Nanobody mutations against a Caulobacter DUF3768 protein

The target is a DUF3768 domain-containing protein from an unclassified Caulobacter, and the sequence used may be one domain of it.

Target sequence: MALTRRVAAVAQLNDEHRAYPGPGWVLSAGVEALGAERRAAITLAVKAYDAFGVDADPIGERSFGAFEAAGCRLVWVIEYYDLNYQHGSLNPGDPRVTRRLLKVMLAEEYRPGVRR

The binder is a 126-residue nanobody. Starting sequence: QVQLQESGGGLVQAGGSLRLSCAASGSTGSFDPMGWYRQAPGKEREFVAGITPKGRPAYADSVKGRFTISRDNAKNTVYLQMNSLKPEDTAVYYCAVTSFDSNGGSLFRPEGADYWGQGTQVTVSS

Predicted starting complex, target first:
Amino acid sequence: MALTRRVAAVAQLNDEHRAYPGPGWVLSAGVEALGAERRAAITLAVKAYDAFGVDADPIGERSFGAFEAAGCRLVWVIEYYDLNYQHGSLNPGDPRVTRRLLKVMLAEEYRPGVRR
Amino acid sequence: QVQLQESGGGLVQAGGSLRLSCAASGSTGSFDPMGWYRQAPGKEREFVAGITPKGRPAYADSVKGRFTISRDNAKNTVYLQMNSLKPEDTAVYYCAVTSFDSNGGSLFRPEGADYWGQGTQVTVSS
Repeated sequence: MALTRRVAAVAQLNDEHRAYPGPGWVLSAGVEALGAERRAAITLAVKAYDAFGVDADPIGERSFGAFEAAGCRLVWVIEYYDLNYQHGSLNPGDPRVTRRLLKVMLAEEYRPGVRR
Repeated sequence: QVQLQESGGGLVQAGGSLRLSCAASGSTGSFDPMGWYRQAPGKEREFVAGITPKGRPAYADSVKGRFTISRDNAKNTVYLQMNSLKPEDTAVYYCAVTSFDSNGGSLFRPEGADYWGQGTQVTVSS
């Protein structure tokens, strides 16, 4: 019960963060170089992303997506930091102690070798 | 590839101020997190301040309230305004660009930095 509630709270905050591009979003150098039209299309695709299933999102946090937009293969990911970006958040379900960073990058820029 | 050039270091009396600059050239350093680090003789390099591409700052506890980090993405330059300087702030100050990829490290940990400047000396006399 507590783990399910924690996961649901995290997923809701991730959805809210993904809905509103702003200071908590960063685009990789590769995405920035595509130009304004393609960046806008990619941003819209991240906001509209809904391909969460047991294979793509087995924990259910809704923190990662691989997608295609603007002729590119792309990844978005949300990372949870403390307010000072020095450590992972102690409680990603609490925005008062968590800074979310949504990163959008070309698929070839993503390096998934470290567990999240 | 990113090349980093620090400037603005020097000798200042305690209580004084300095402003450090870090100009990035080569690739698009303005799209990466950047940070300032310092190393005093006989000590390990430590984090001082960092800033995300969209301008969110972070500070070490020892400098919070006295130092302000900022960036000018049009000039690919990051600044560190250092006020109320103390002798213990004496060190070589380095700027660095951290890896954008989500390779599991802290955003501003020195071990995650891909590119470093050569450093600028700050000396605070009492």

The target site takes in strand residues such as V26, E79, Y81, L101 and K103, helix residues A29, E32 and E109, and loops around P23, Y85 and R111. Numbering is sequential along each chain, not an antibody scheme. All structures and effects described here come from a prediction model, not from measurement. Each candidate mutates the binder and is compared with the parent sequence, the best design up to that point. The starting nanobody has no reliably modelled position on the target.

The first candidate, T52L in CDR2, is a better predicted binder. A defined complex emerges, with the leucine against target Y85 and L101. Replacing a small polar side chain with a longer hydrocarbon probably lets the loop settle on this hydrophobic patch. T52L enters the parent sequence.

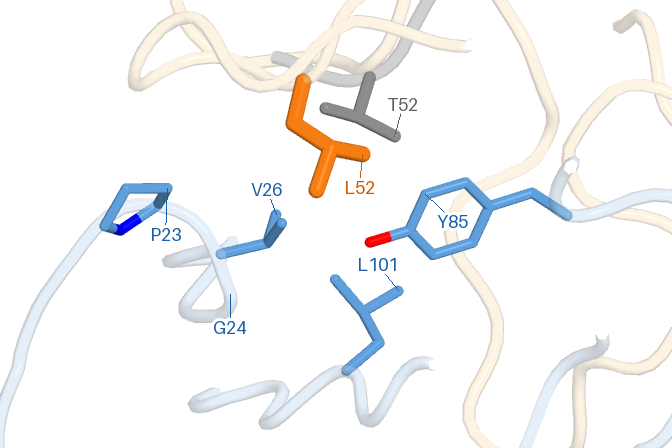
T52L near target V26, Y85 and L101, with the old side chain gray, the new one orange and target residues blue. Dashes in these pictures mark polar contacts in a single prediction; the description keeps to bonds found in a majority of the models.

P57F, also in CDR2, is expected to hurt. The proline's backbone hydrogen-bonds to target R99, whereas with phenylalanine the model cannot place the nanobody with confidence. Proline restricts backbone shape and may hold this loop in a useful conformation, so it stays.

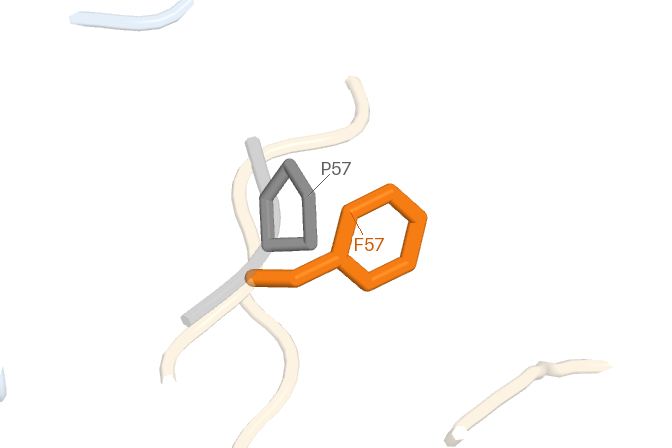
P57F, with no target residue near enough to be drawn.

N103V in CDR3 leaves predicted affinity about the same. The asparagine lies against target V114 and the valine against target P112, while binder F31 loses touch with target A29. This looks like an even exchange, and the mutation is not kept.

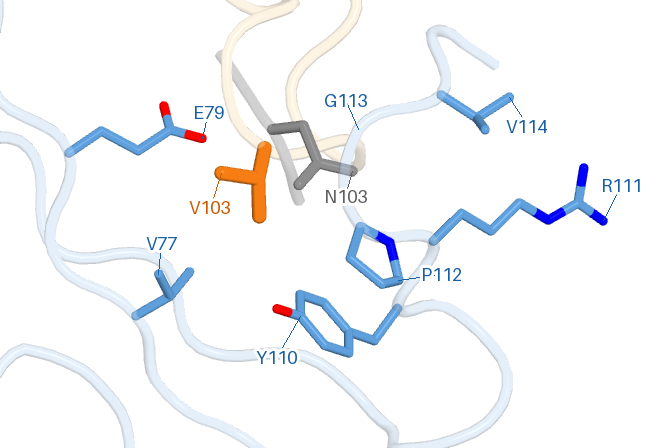
N103V near target E79, P112 and V114.

Combining L52I in CDR2 with N103G and F108Y in CDR3 gives a much poorer predicted binder, with no dependable complex. In the parent sequence, L52 rests on target Y85 and L101, and N103 on target V114. F108 leans on target Y85, and its backbone hydrogen-bonds to target Y85 and Q86. With these positions changed together, no single mutation can be blamed.

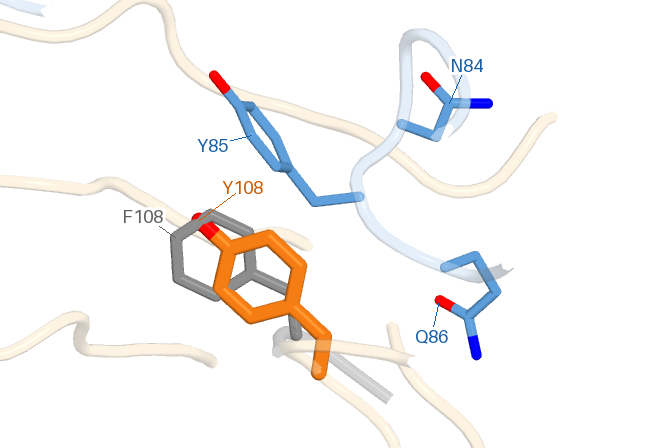
F108Y beside target N84, Y85 and Q86.

F31P, P57V and F100Y, one in each CDR, are together expected to reduce affinity sharply. The nanobody again has no settled placement. The parent's F31 meets target A29 and E32, its P57 bonds to target R99, and its F100 covers target V26, L27, S28, K103 and M105. Losing P57 is a plausible contributor, given P57F, but is not isolated here.

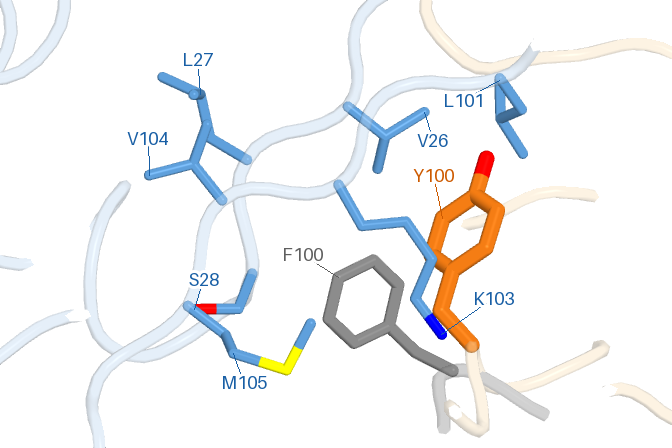
F100Y, as part of the combination, near target V26, L27, S28, K103 and M105.

F100Y alone is a poorer predicted binder. The complex survives, but the tyrosine keeps only target V26 and K103, giving up L27, S28 and M105. The added hydroxyl probably fits badly in a spot that suits a pure hydrocarbon. The milder loss suggests that the other mutations contributed to the previous result.

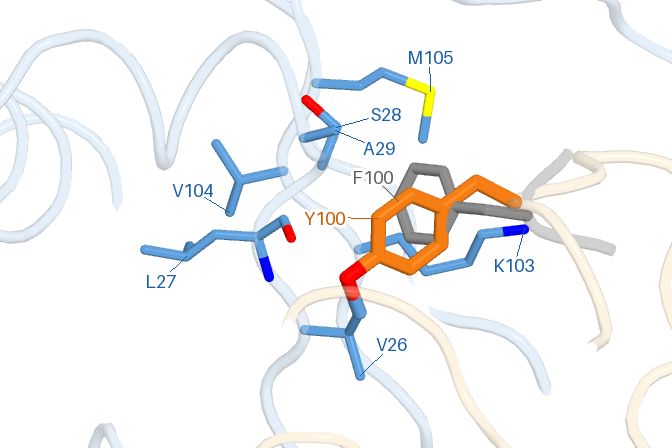
F100Y alone, near target V26, L27, S28, K103 and M105.

A candidate with K54G and R56S in CDR2 and N103Y and R109A in CDR3 shows no clear change in predicted affinity. Position 54 only grazes the target either way. S56 gives up arginine's contacts with target Y85 and R99, including a like-charge approach to the latter, and hydrogen-bonds to the backbone of target P23. Y103 trades target V114 for L101 and K103, A109 still meets target Q86 and H87, and binder F108 loses its bond to Q86. Gains and losses may cancel, and the parent sequence stands.

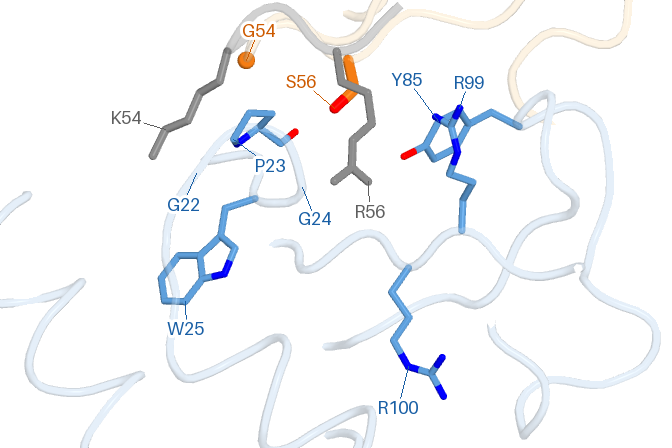
R56S and K54G near target G22, P23, Y85 and R99.

R56F is expected to reduce affinity. Arginine lies along target P23, Y85 and R99 and hydrogen-bonds to Y85, while phenylalanine touches only P23. Serine gave up the same contacts without a net cost in the previous combination, so the trouble may be the bulky, rigid ring itself.

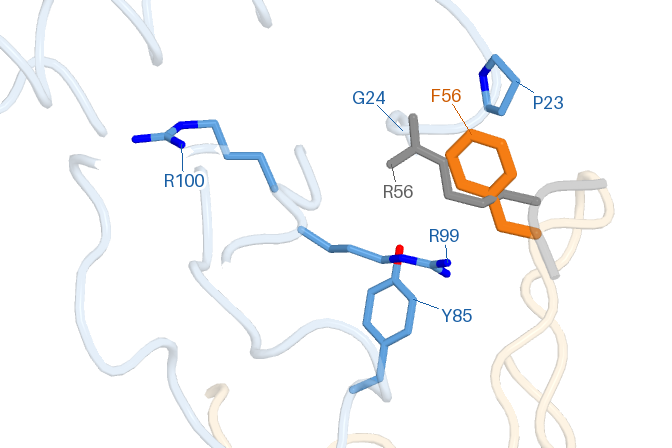
R56F near target P23, Y85 and R99.

The CDR3 mutations F100I, D101E and N103I together make a much better predicted binder. I100 retains target V26, S28 and K103 and adds a backbone hydrogen bond to K103, as does binder S102. Where D101 only brushed target K103, E101 lies against target E109, despite their like charges. I103 leaves target V114 for E79, Y110 and P112, and both E101 and I103 pair their backbones with target R111. Binder L52 loses target L101, and binder F108 its bond to target Q86. The new backbone bonding probably fixes the loop more firmly, though no one mutation can take the credit. All three join the parent sequence.

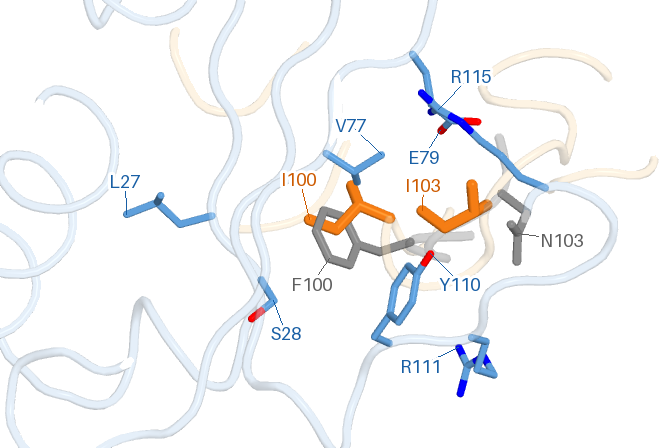
F100I and N103I among target L27, S28, E79, Y110 and R111.

F108W is expected to hurt. Tryptophan still meets target Y85, adds Q86 and hydrogen-bonds to the backbone of N84, but phenylalanine's backbone pairing with Y85 goes. Binder S106 gains contacts with target Y85 and Q86, while binder A58 loses Y85 and binder R109 loses Q86. The larger ring seems to disturb its neighbours' fit.

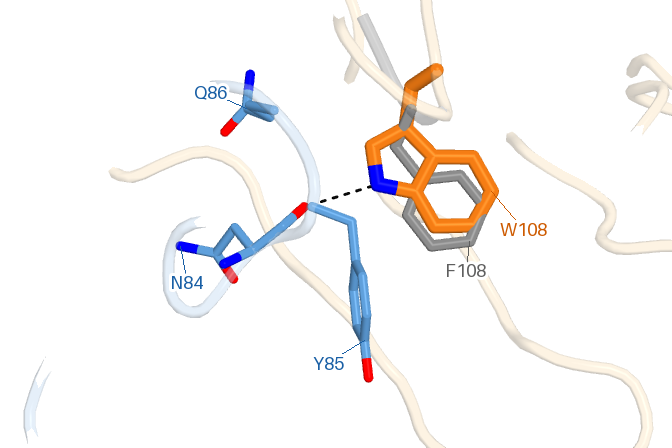
F108W beside target N84, Y85 and Q86.

L52I by itself yields a poorer predicted binder. Isoleucine reaches target V26 and L101 as well as Y85, but binder R56 comes away from target P23 and Y85, and binder L107 from target L101. Branching next to the backbone, which the original threonine shares, may be the problem. Extra contacts at one position need not improve the whole interface.

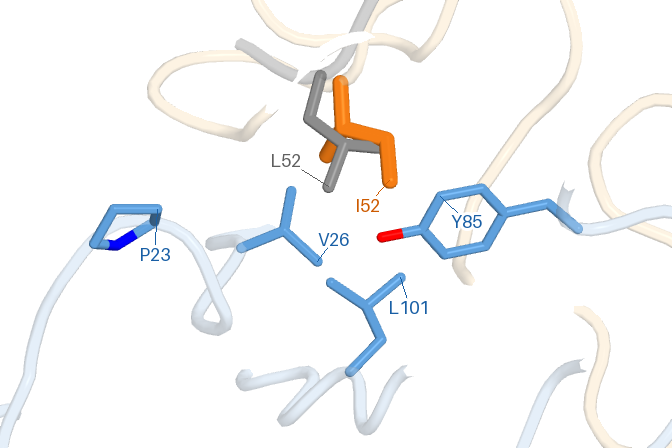
L52I near target P23, V26, Y85 and L101.

F31Y in CDR1 is predicted to be neutral and is not kept. Both rings rest against target E32, and the hydroxyl appears to add nothing.

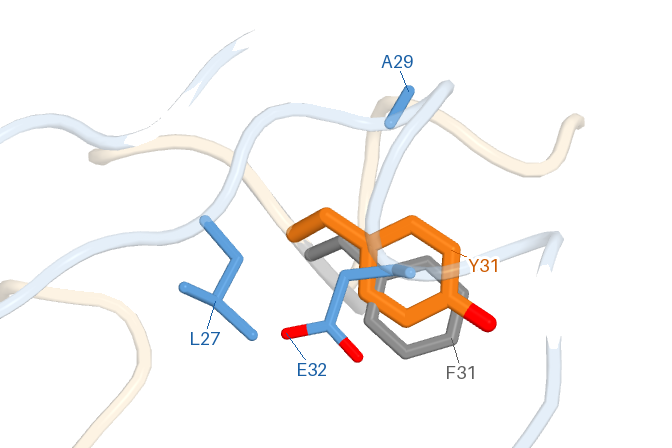
F31Y near target L27, A29 and E32.

Next door, D32M is expected to enhance affinity. Neither side chain holds a steady contact with the target, although binder T28 now meets target A29. The contacts do not really explain the gain, which may come from reshaping CDR1 or removing a negative charge. D32M is carried forward.

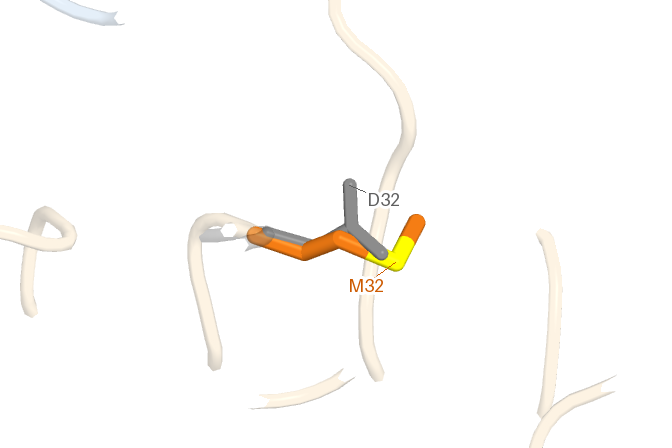
D32M, with no target residue close enough to appear.

F108H is a far poorer predicted binder. Phenylalanine packs against target Y85 and pairs backbones with it, but histidine leaves no trustworthy complex. Taken with tryptophan, and with tyrosine in the earlier combination, this suggests that the position needs a nonpolar ring of phenylalanine's size.

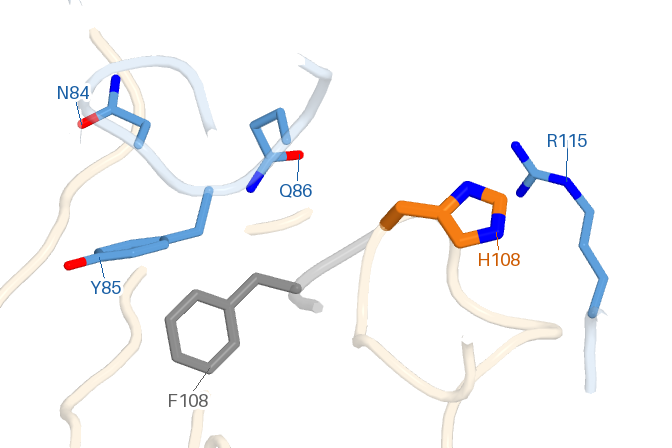
F108H, laid onto the parent's pose, near target N84, Y85 and Q86.

F31N in CDR1, R56L and A58G in CDR2, and S106N in CDR3 are jointly expected to help. N31 keeps target E32. L56 stays on target P23 and Y85, shedding arginine's hydrogen bond to Y85 and its like-charge approach to target R99. G58 only skims target N84 and Y85, where alanine packed, and N106 reaches target Q86, where serine had no steady partner. Binder M32 and P33 gain target A29 and V26, respectively. Binder F108 loses its backbone pairing with target Y85, and binder R109 leaves target Q86 and H87. Relief of charge repulsion and closer CDR1 packing are plausible causes, but cannot be separated. All four mutations pass into the parent sequence.

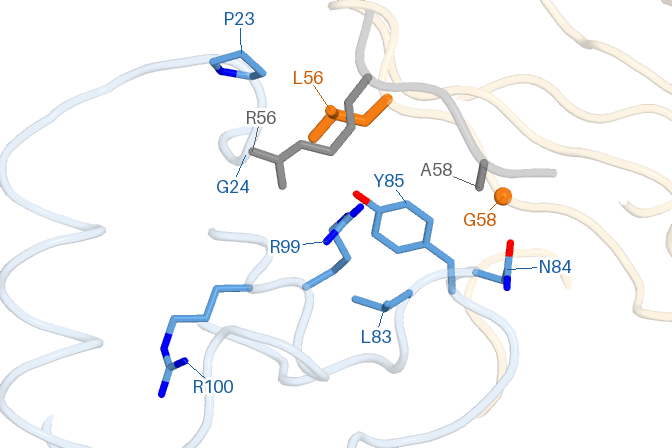
R56L and A58G near target P23, N84, Y85 and R99.

L56M makes no appreciable difference to predicted affinity. Methionine keeps target P23 and swaps Y85 for R99, so either aliphatic chain appears acceptable. Leucine is retained.

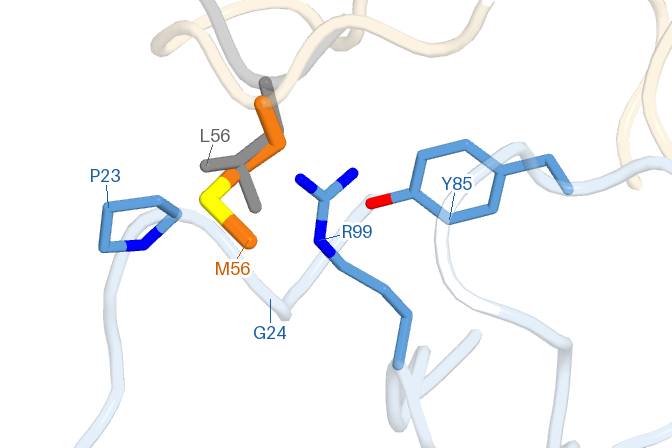
L56M near target P23, Y85 and R99.

T28I in CDR1 with K54G and Y59R in CDR2 is about as good a predicted binder as the parent sequence. Position 28 grazes target A29 either way, G54 loosens lysine's contact with target P23, and R59 preserves the backbone hydrogen bond to target N84. These side chains seem to matter little, and none of the mutations is kept.

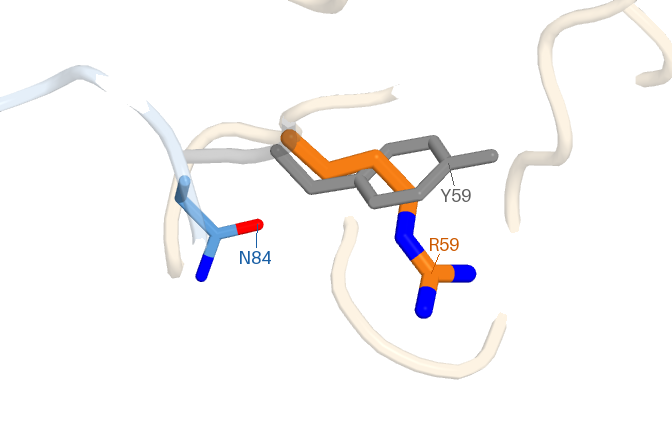
Y59R beside target N84.

The best design carries F31N, D32M, T52L, R56L, A58G, F100I, D101E, N103I and S106N. It has a confidently modelled interface and is a far better predicted binder than the start.

Final sequence: QVQLQESGGGLVQAGGSLRLSCAASGSTGSNMPMGWYRQAPGKEREFVAGILPKGLPGYADSVKGRFTISRDNAKNTVYLQMNSLKPEDTAVYYCAVTSIESIGGNLFRPEGADYWGQGTQVTVSS

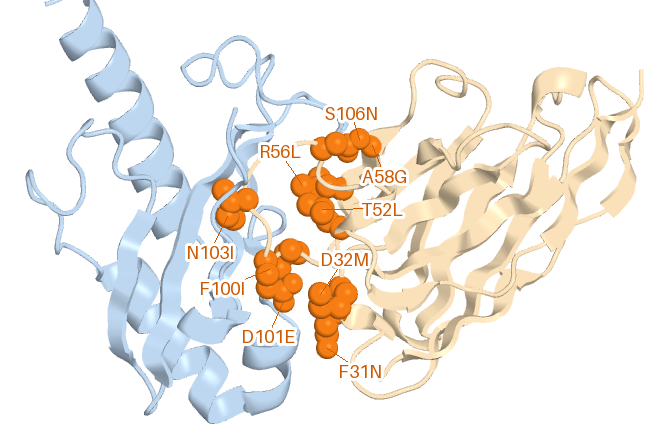
The final complex, target pale blue and binder pale orange, with side chains that differ from the start as orange spheres.

The predictions favor a binder that surrounds target Y85 with nonpolar side chains: leucine at 52, phenylalanine at 108, leucine or a similar chain at 56, and the original L107, which also meets target Y81 and L101 and pairs backbones with Y85. They also favor the I100, E101 and I103 combination in CDR3. There, I100 covers target V26, L27 and S28, I103 lies on target E79, Y110 and P112, and the loop's backbone bonds to target E79, K103 and R111. Proline is preferred at binder position 57 and methionine over aspartate at 32, while 28, 31, 54 and 59 look more tolerant. The changes to avoid are threonine or isoleucine at 52, phenylalanine at 56, replacing P57, tyrosine at 100, and a larger or more polar ring at 108.